# Side-chain changes in a minibinder against a bacterial DUF4926 domain-containing protein

Target sequence: MHTINLTRRKGDRRKIYRNFVTAYPLSLVRNMIPELDRVILTTNIPEYGLEKGDMGTVVLVHQGGKGYEVEFITLDGETVAIVSLFAAQVRPISSREIAHARVIN

Starting binder, 67 residues: MSFIDRMKKESSKSPKLQKMFKFYKRVLRALQRAAANAKSKENKKHYQDAYKMIAKRFYEIVKEELQ

Here is the predicted structure of the unmutated complex.
């Protein structure tokens, strides 16, 4: 058992997103970015005008974390694109990162 | 009544769900536009499939929260 003090809820009504904390292969749990988490592009995606360093939000996890559906929005809340990306094309945000704004085309 | 209209009604029952509804509505509307504007049958199908999967996920979240 890999007991870490990570319980963030008291009730059991929230099973859909949190059931991954019971994973037997801990490495699989650690490699998957959760739905609704912020991610950073690790490569450019020219067909959408997106660049390395652009931030998005995971809206769906594909195949246990092999890929993600990711939404990119402008700061004023307009969707730029929703794209399917391989896991290597994104990374989670870091606690020491500072947001930087880029104007898209 | 559309799926999004039904989810608005159900989500109004919880402040948490109201915030999630705003997010999911934006995503679902963006997927509808992407499907309508898709230049290939493959891209159109992808956006339609993504819509269905994400709509199902949000429906399950709402059902679980209101249980």
């Amino acid at each position: 058992m890999h007991t870490i003090n990570l319980t963030r809820r008291k009730g059991d009504r929230r099973k859909i997103y949190r059931n991954f904390v019971t994973a037997y292969p801990l490495s699989l749990v650690r490699n998957m970015i959760p739905e609704l988490d912020r991610v950073i592009l690790t490569t450019n995606i020219p067909e959408y005008g997106l660049e390395k360093g652009d931030m998005g939000t995971v809206v769906l996890v594909h195949q246990g974390g092999k890929g993600y559906e990711v939404e990119f929005i402008t700061l004023d809340g307009e969707t730029v694109a929703i794209v399917s990306l391989f896991a290597a094309q994104v990374r989670p945000i870091s606690s020491r990162e500072i947001a930087h704004a880029r104007v898209i085309n | 009544m559309s799926f999004i209209d039904r989810m608005k009604k159900e989500s109004s029952k919880s402040p948490k769900l109201q915030k999630m509804f705003k997010f999911y509505k934006r995503v679902l509307r963006a997927l509808q536009r992407a499907a309508a504007n898709a230049k290939s049958k493959e891209n159109k199908k992808h956006y339609q499939d993504a819509y269905k999967m994400i709509a199902k996920r949000f429906y399950e979240i709402v059902k679980e929260e209101l249980q």

The site on the target consists mostly of strands. It combines the hydrophobic residues L36, V59, L60 and I82 with the acidic residues E35, E69 and E71. The binder meets this surface with helix 2 (F23, R26, V27, A30 and L31) and helix 3 (H46, Y47, M53, I54 and R57).

All structures and outcomes here come from computation rather than experiment. Each step makes one change to the reference, meaning the best design up to that point, and is compared with it.

## The C-terminal half of helix 3

Step 1 changes E to D at position 64, and the resulting binder is predicted to stick to the target about as well as the reference. Neither acidic side chain keeps a contact with the target, which probably explains why shortening it matters little, even though the pose shifts. The starting design remains the reference.

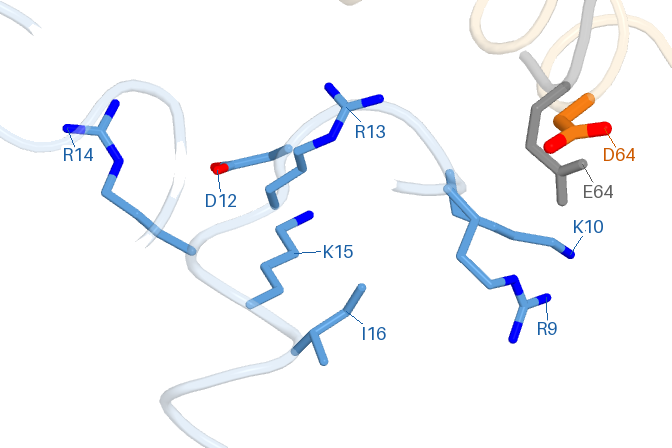
E to D at position 64, with the old side chain in gray, the new one in orange, and target residues R9, K10 and D12 through I16 in blue. Dashes in these pictures mark polar contacts in a single prediction; the text counts only contacts that most of the models share.

In step 2, with R to V at position 57, predicted recognition of the target is far poorer than in the reference. R57 forms a salt bridge with target E35 and lies against target L60. Valine has neither the charge nor the reach of arginine, and the variant cannot be placed on the target with confidence. R57 stays.

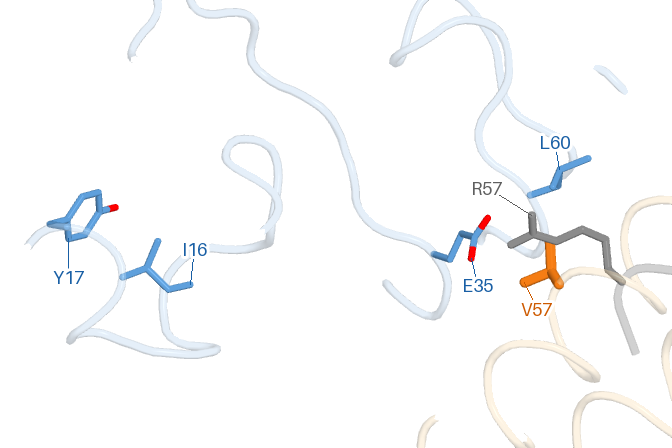
R to V at position 57, with target residues I16, Y17, E35 and L60.

## The N-terminal half of helix 2

For the step 3 binder, carrying R to T at position 26, the computed association with the target is disfavored relative to the reference. The salt bridge from R26 to target E71 disappears, and the short, neutral threonine finds no lasting partner. The pose also moves, bringing binder Y24 against target L36 and breaking the hydrogen bond from binder Y47 to target Y48. The change is dropped.

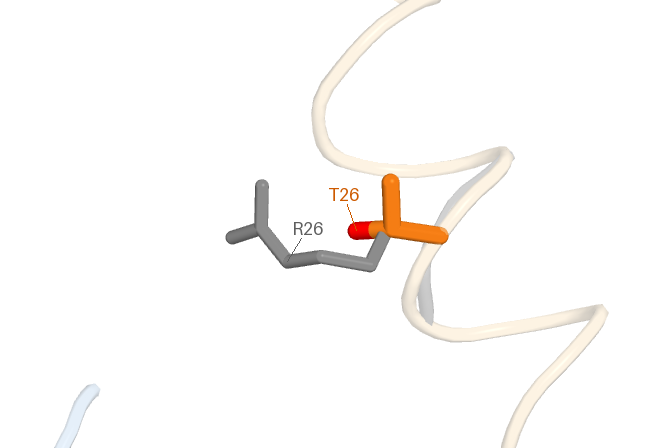
R to T at position 26, with the old binder superimposed on the new pose.

With M to L at position 20 in step 4, predicted binding improves greatly. Both methionine and leucine only graze target L36, so the contacts do not explain the gain. An effect on the binder's own packing is possible but unproven. The L20 variant becomes the reference.

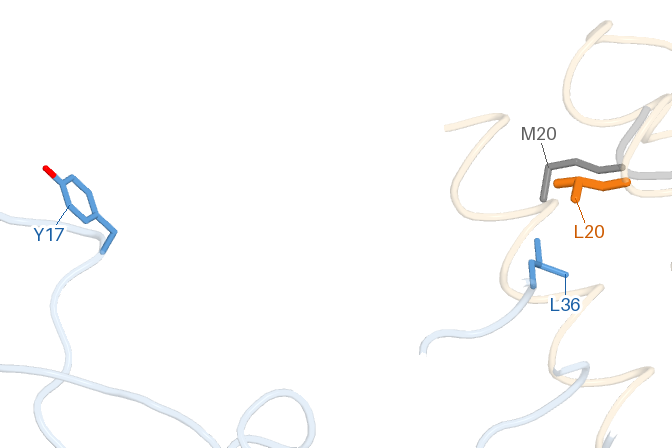
M to L at position 20, with target residues Y17 and L36.

## Helix 3 and the target loops

Step 5 changes R to H at position 57, and this binder is expected to stick to the target far less well than the reference. Histidine still rests against target E35 and L60, but a hydrogen bond to E35 replaces the salt bridge. The pose shifts, binder Y24 gains a hydrogen bond to E35, and binder I54 leaves L60. Together with step 2, this suggests that the position needs a long, positively charged side chain. R57 is retained.

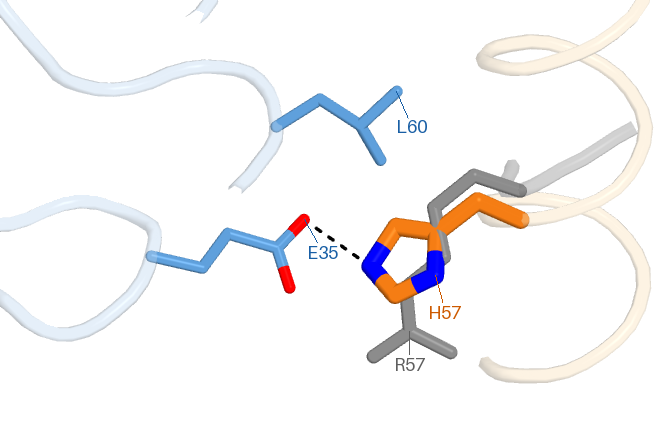
R to H at position 57, with target residues E35 and L60.

In step 6, with I to K at position 61, modelled recognition of the target is improved over the reference. Isoleucine only brushes target E35, whereas lysine forms a salt bridge with it, plausibly a better match for an acidic loop residue. The hydrogen bond from binder H46 to target E69, seen in the starting design, also returns. K61 is carried forward with L20.

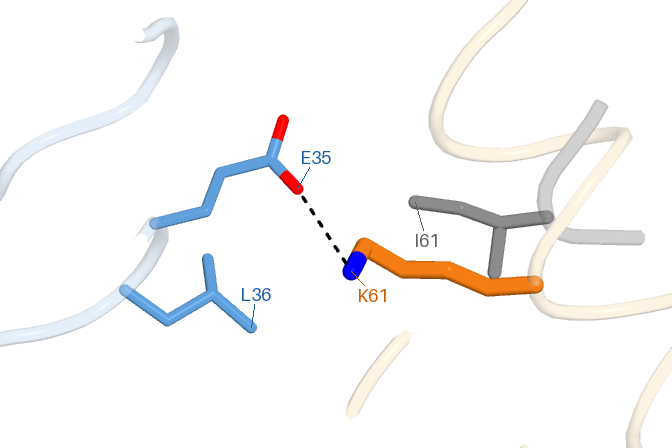
I to K at position 61, with target residues E35 and L36.

For the step 7 binder, carrying Y to V at position 47, the predicted association is strongly disfavored relative to the reference. Y47 hydrogen-bonds to target Y48 and to the backbone of target I82, while the smaller, nonpolar valine makes no persistent contact. Binder H46 also loses its bond to target E69. New packing of binder K61 against target E35 and L36 apparently does not compensate, and Y47 stays.

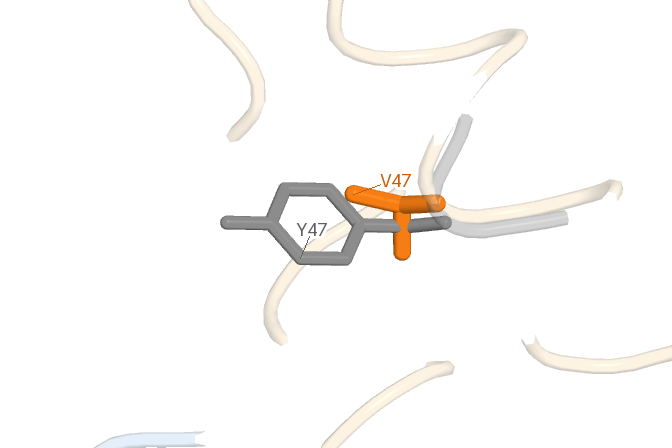
Y to V at position 47, with the old binder superimposed on the new pose.

## The C-terminal end of helix 2

With A to F at position 34 in step 8, computed binding improves. Alanine has no stable contact with the target, but the phenylalanine ring lies across target T79, A81 and I82, probably burying more nonpolar surface. Binder V27 also comes to rest against target E71. The gain comes despite the loss of the hydrogen bond from binder Y47 to target Y48. F34 joins L20 and K61 in the reference.

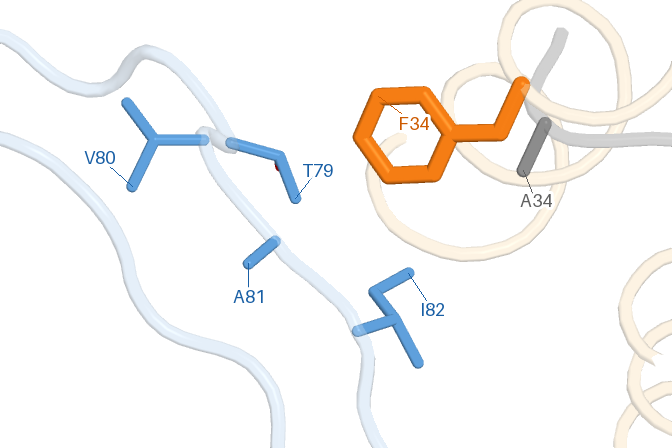
A to F at position 34, with target residues T79, V80, A81 and I82.

In step 9, with F to R at position 34, predicted recognition of the target is poorer than in the reference. Arginine trades the ring's packing for hydrogen bonds to the backbone of target T79 and V80. Binder R26 also leaves target I73, and binder V27 leaves target E71. Polar bonds, which compete with water, seem worth less here than nonpolar coverage. F34 is kept.

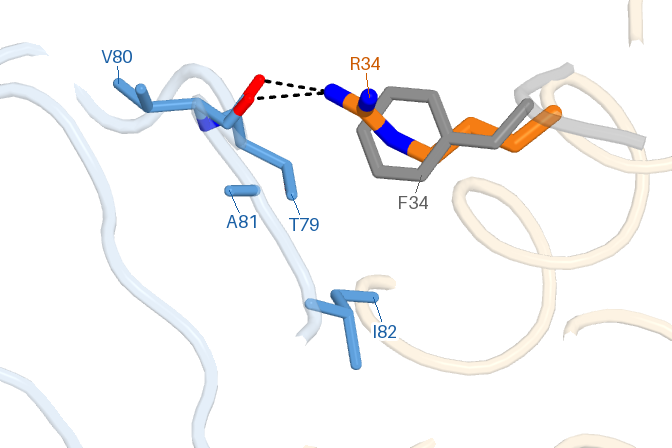
F to R at position 34, with target residues T79 through I82.

Step 10 changes R to H at position 33, and the binder is predicted to stick to the target less well than the reference. R33 makes only glancing contact with target T79, and histidine has none that lasts. So small a difference hardly explains the result, although losing a positive charge near an acidic site could contribute. The change is dropped.

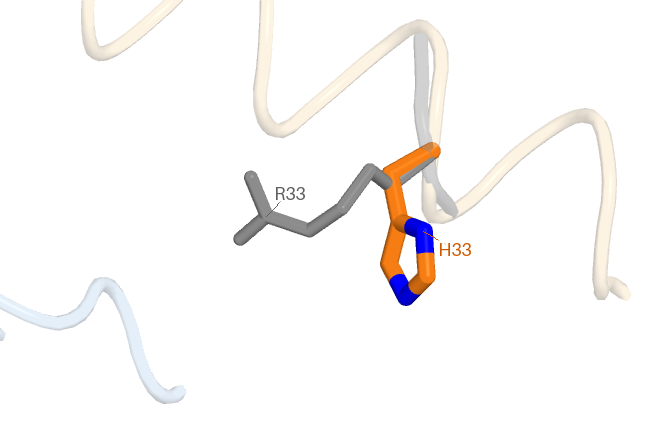
R to H at position 33, with the old binder superimposed on the new pose.

For the step 11 binder, carrying F to L at position 34, the modelled association is disfavored relative to the reference. Leucine still reaches target I82 but no longer covers T79 or A81. Elsewhere, binder V27 loses target E71, binder H46 bonds to the backbone of I82, and binder R57 adds packing against target E35. Hydrophobicity alone appears insufficient, and the breadth of the ring probably matters. F34 stays.

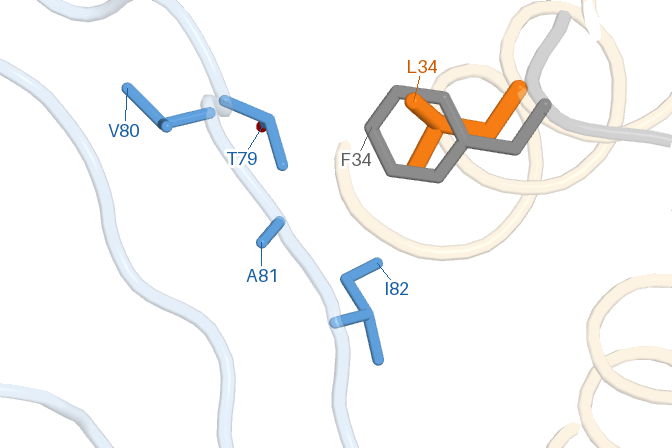
F to L at position 34, with target residues T79, V80, A81 and I82.

## The middle of the interface

With R to D at position 26 in step 12, predicted binding weakens sharply. R26 pairs with target E71 and, in this reference, also lies against target I73. Aspartate does neither and merely skims target T79, and its negative charge may be repelled by E71. Binder V27 loses its contact with E71, while binder R57 gains packing against target E35. The reference is unchanged.

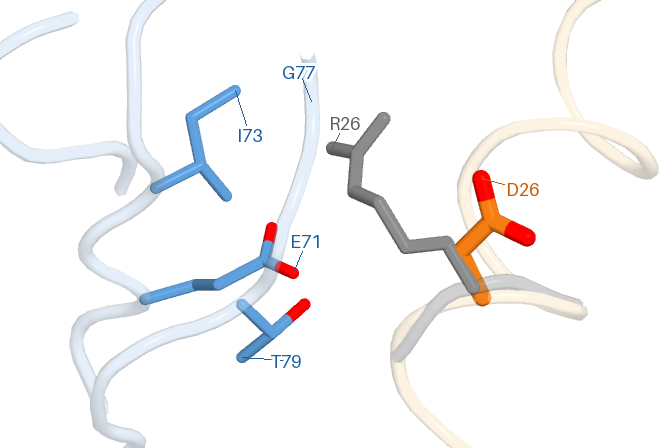
R to D at position 26, with target residues E71, I73, G77 and T79.

Step 13 changes M to V at position 53, and this binder is expected to stick to the target less well than the reference. Both side chains sit against target L60, so the contacts give no clear reason. The flexible methionine may fit more closely, or the beta-branched valine may suit the helix less well. M53 is retained.

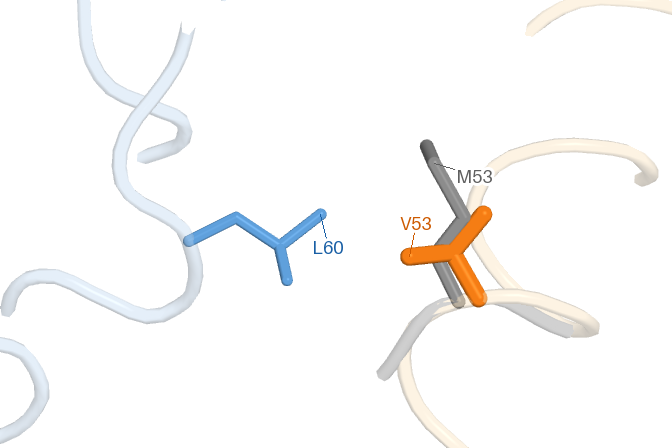
M to V at position 53, with target residue L60 and the old binder superimposed on the new pose.

In step 14, with R to L at position 26, computed recognition of the target is far poorer than in the reference. Leucine gives up target E71 and I73 for a marginal contact with T79, and the contacts of binder V27 and R57 change as in step 12. Since neutral threonine and leucine also fall short, repulsion cannot be the whole explanation at this position. The missing salt bridge is the likely common cause, and R26 stays.

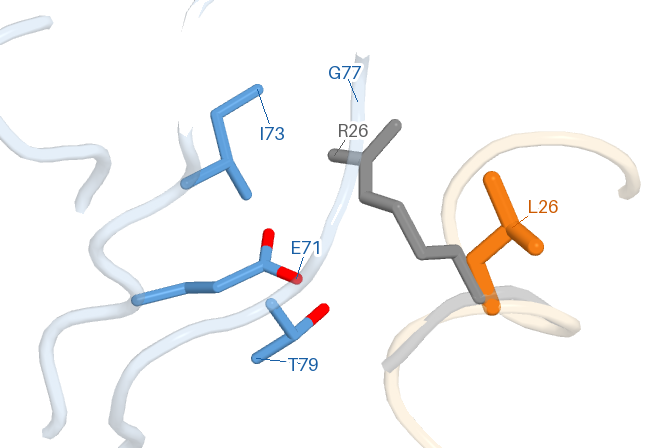
R to L at position 26, with target residues E71, I73, G77 and T79.

## The edges of the interface

For the step 15 binder, carrying L to Q at position 20, the predicted association is on par with the reference. Glutamine settles against target L36, which leucine only grazes. Binder Y24, V27 and R57 gain packing against target L36, I82 and E35, respectively, while binder H46 loses its bond to target E69. Because a polar residue does about as well, hydrophobicity is unlikely to explain the gain in step 4. The reference keeps L20.

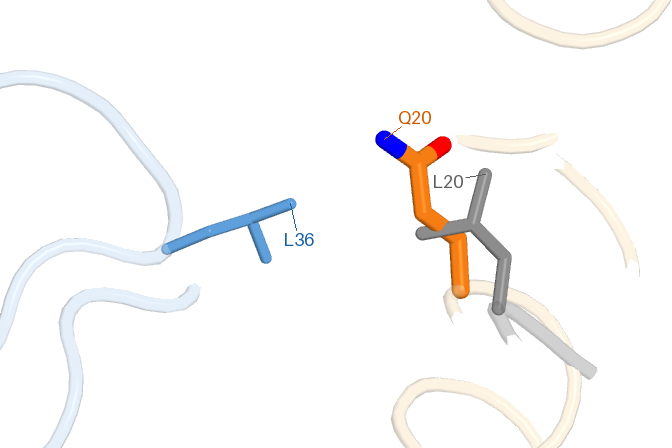
L to Q at position 20, with target residue L36.

With H to R at position 46 in step 16, modelled binding holds roughly steady. Histidine hydrogen-bonds to target E69, whereas arginine bonds to target Y48, and binder R57 adds packing against target E35. One polar contact appears to substitute for the other. The reference keeps H46.

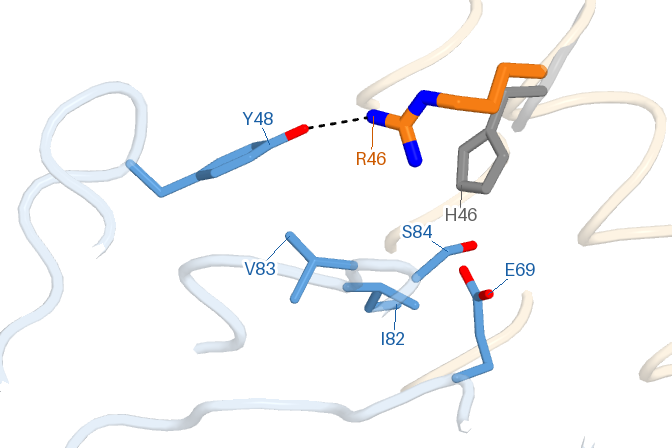
H to R at position 46, with target residues Y48, E69, I82, V83 and S84.

## The interface as a whole

The best design is the step 8 variant, which combines M to L at position 20, A to F at position 34 and I to K at position 61. It is predicted to bind far better than the starting design, and its interface is modelled with confidence.

Final binder sequence: MSFIDRMKKESSKSPKLQKLFKFYKRVLRALQRFAANAKSKENKKHYQDAYKMIAKRFYEKVKEELQ

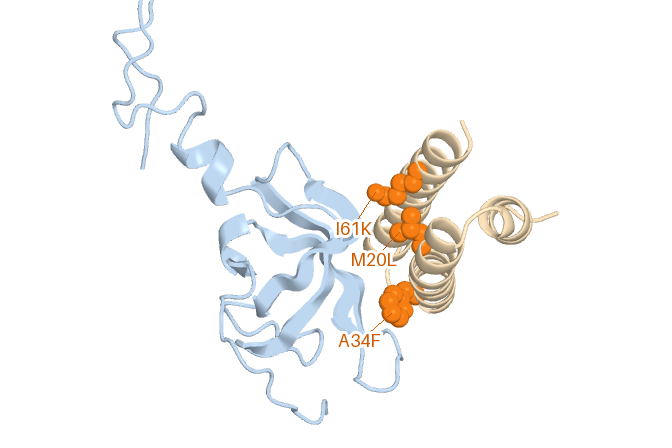
The whole final complex, with the target in pale blue, the binder in pale orange, and the changed side chains L20, F34 and K61 as orange spheres.

The predictions favor a binder that meets the target's acidic residues with long, positively charged side chains: R26 for target E71, and R57 and K61 for target E35. These accompany a nonpolar face, in which binder F23, V27, M53 and I54 cover the region of target L36, V59 and L60, while binder A30 and L31 meet target T79 and I82. Among these nonpolar positions only 53 is varied, and methionine ranks above valine. At position 34, the predictions prefer a broad aromatic ring across target T79, A81 and I82 to alanine, leucine or arginine.

They also favor the hydrogen-bonding tyrosine at position 47 and, for reasons the contacts leave open, arginine at position 33 and leucine or glutamine at position 20. Positions 46 and 64 tolerate the polar replacements tried. The changes most worth avoiding, by their predicted cost, are removing or reversing the charge at position 26, replacing R57 with a shorter, largely neutral residue, and shrinking Y47 to valine.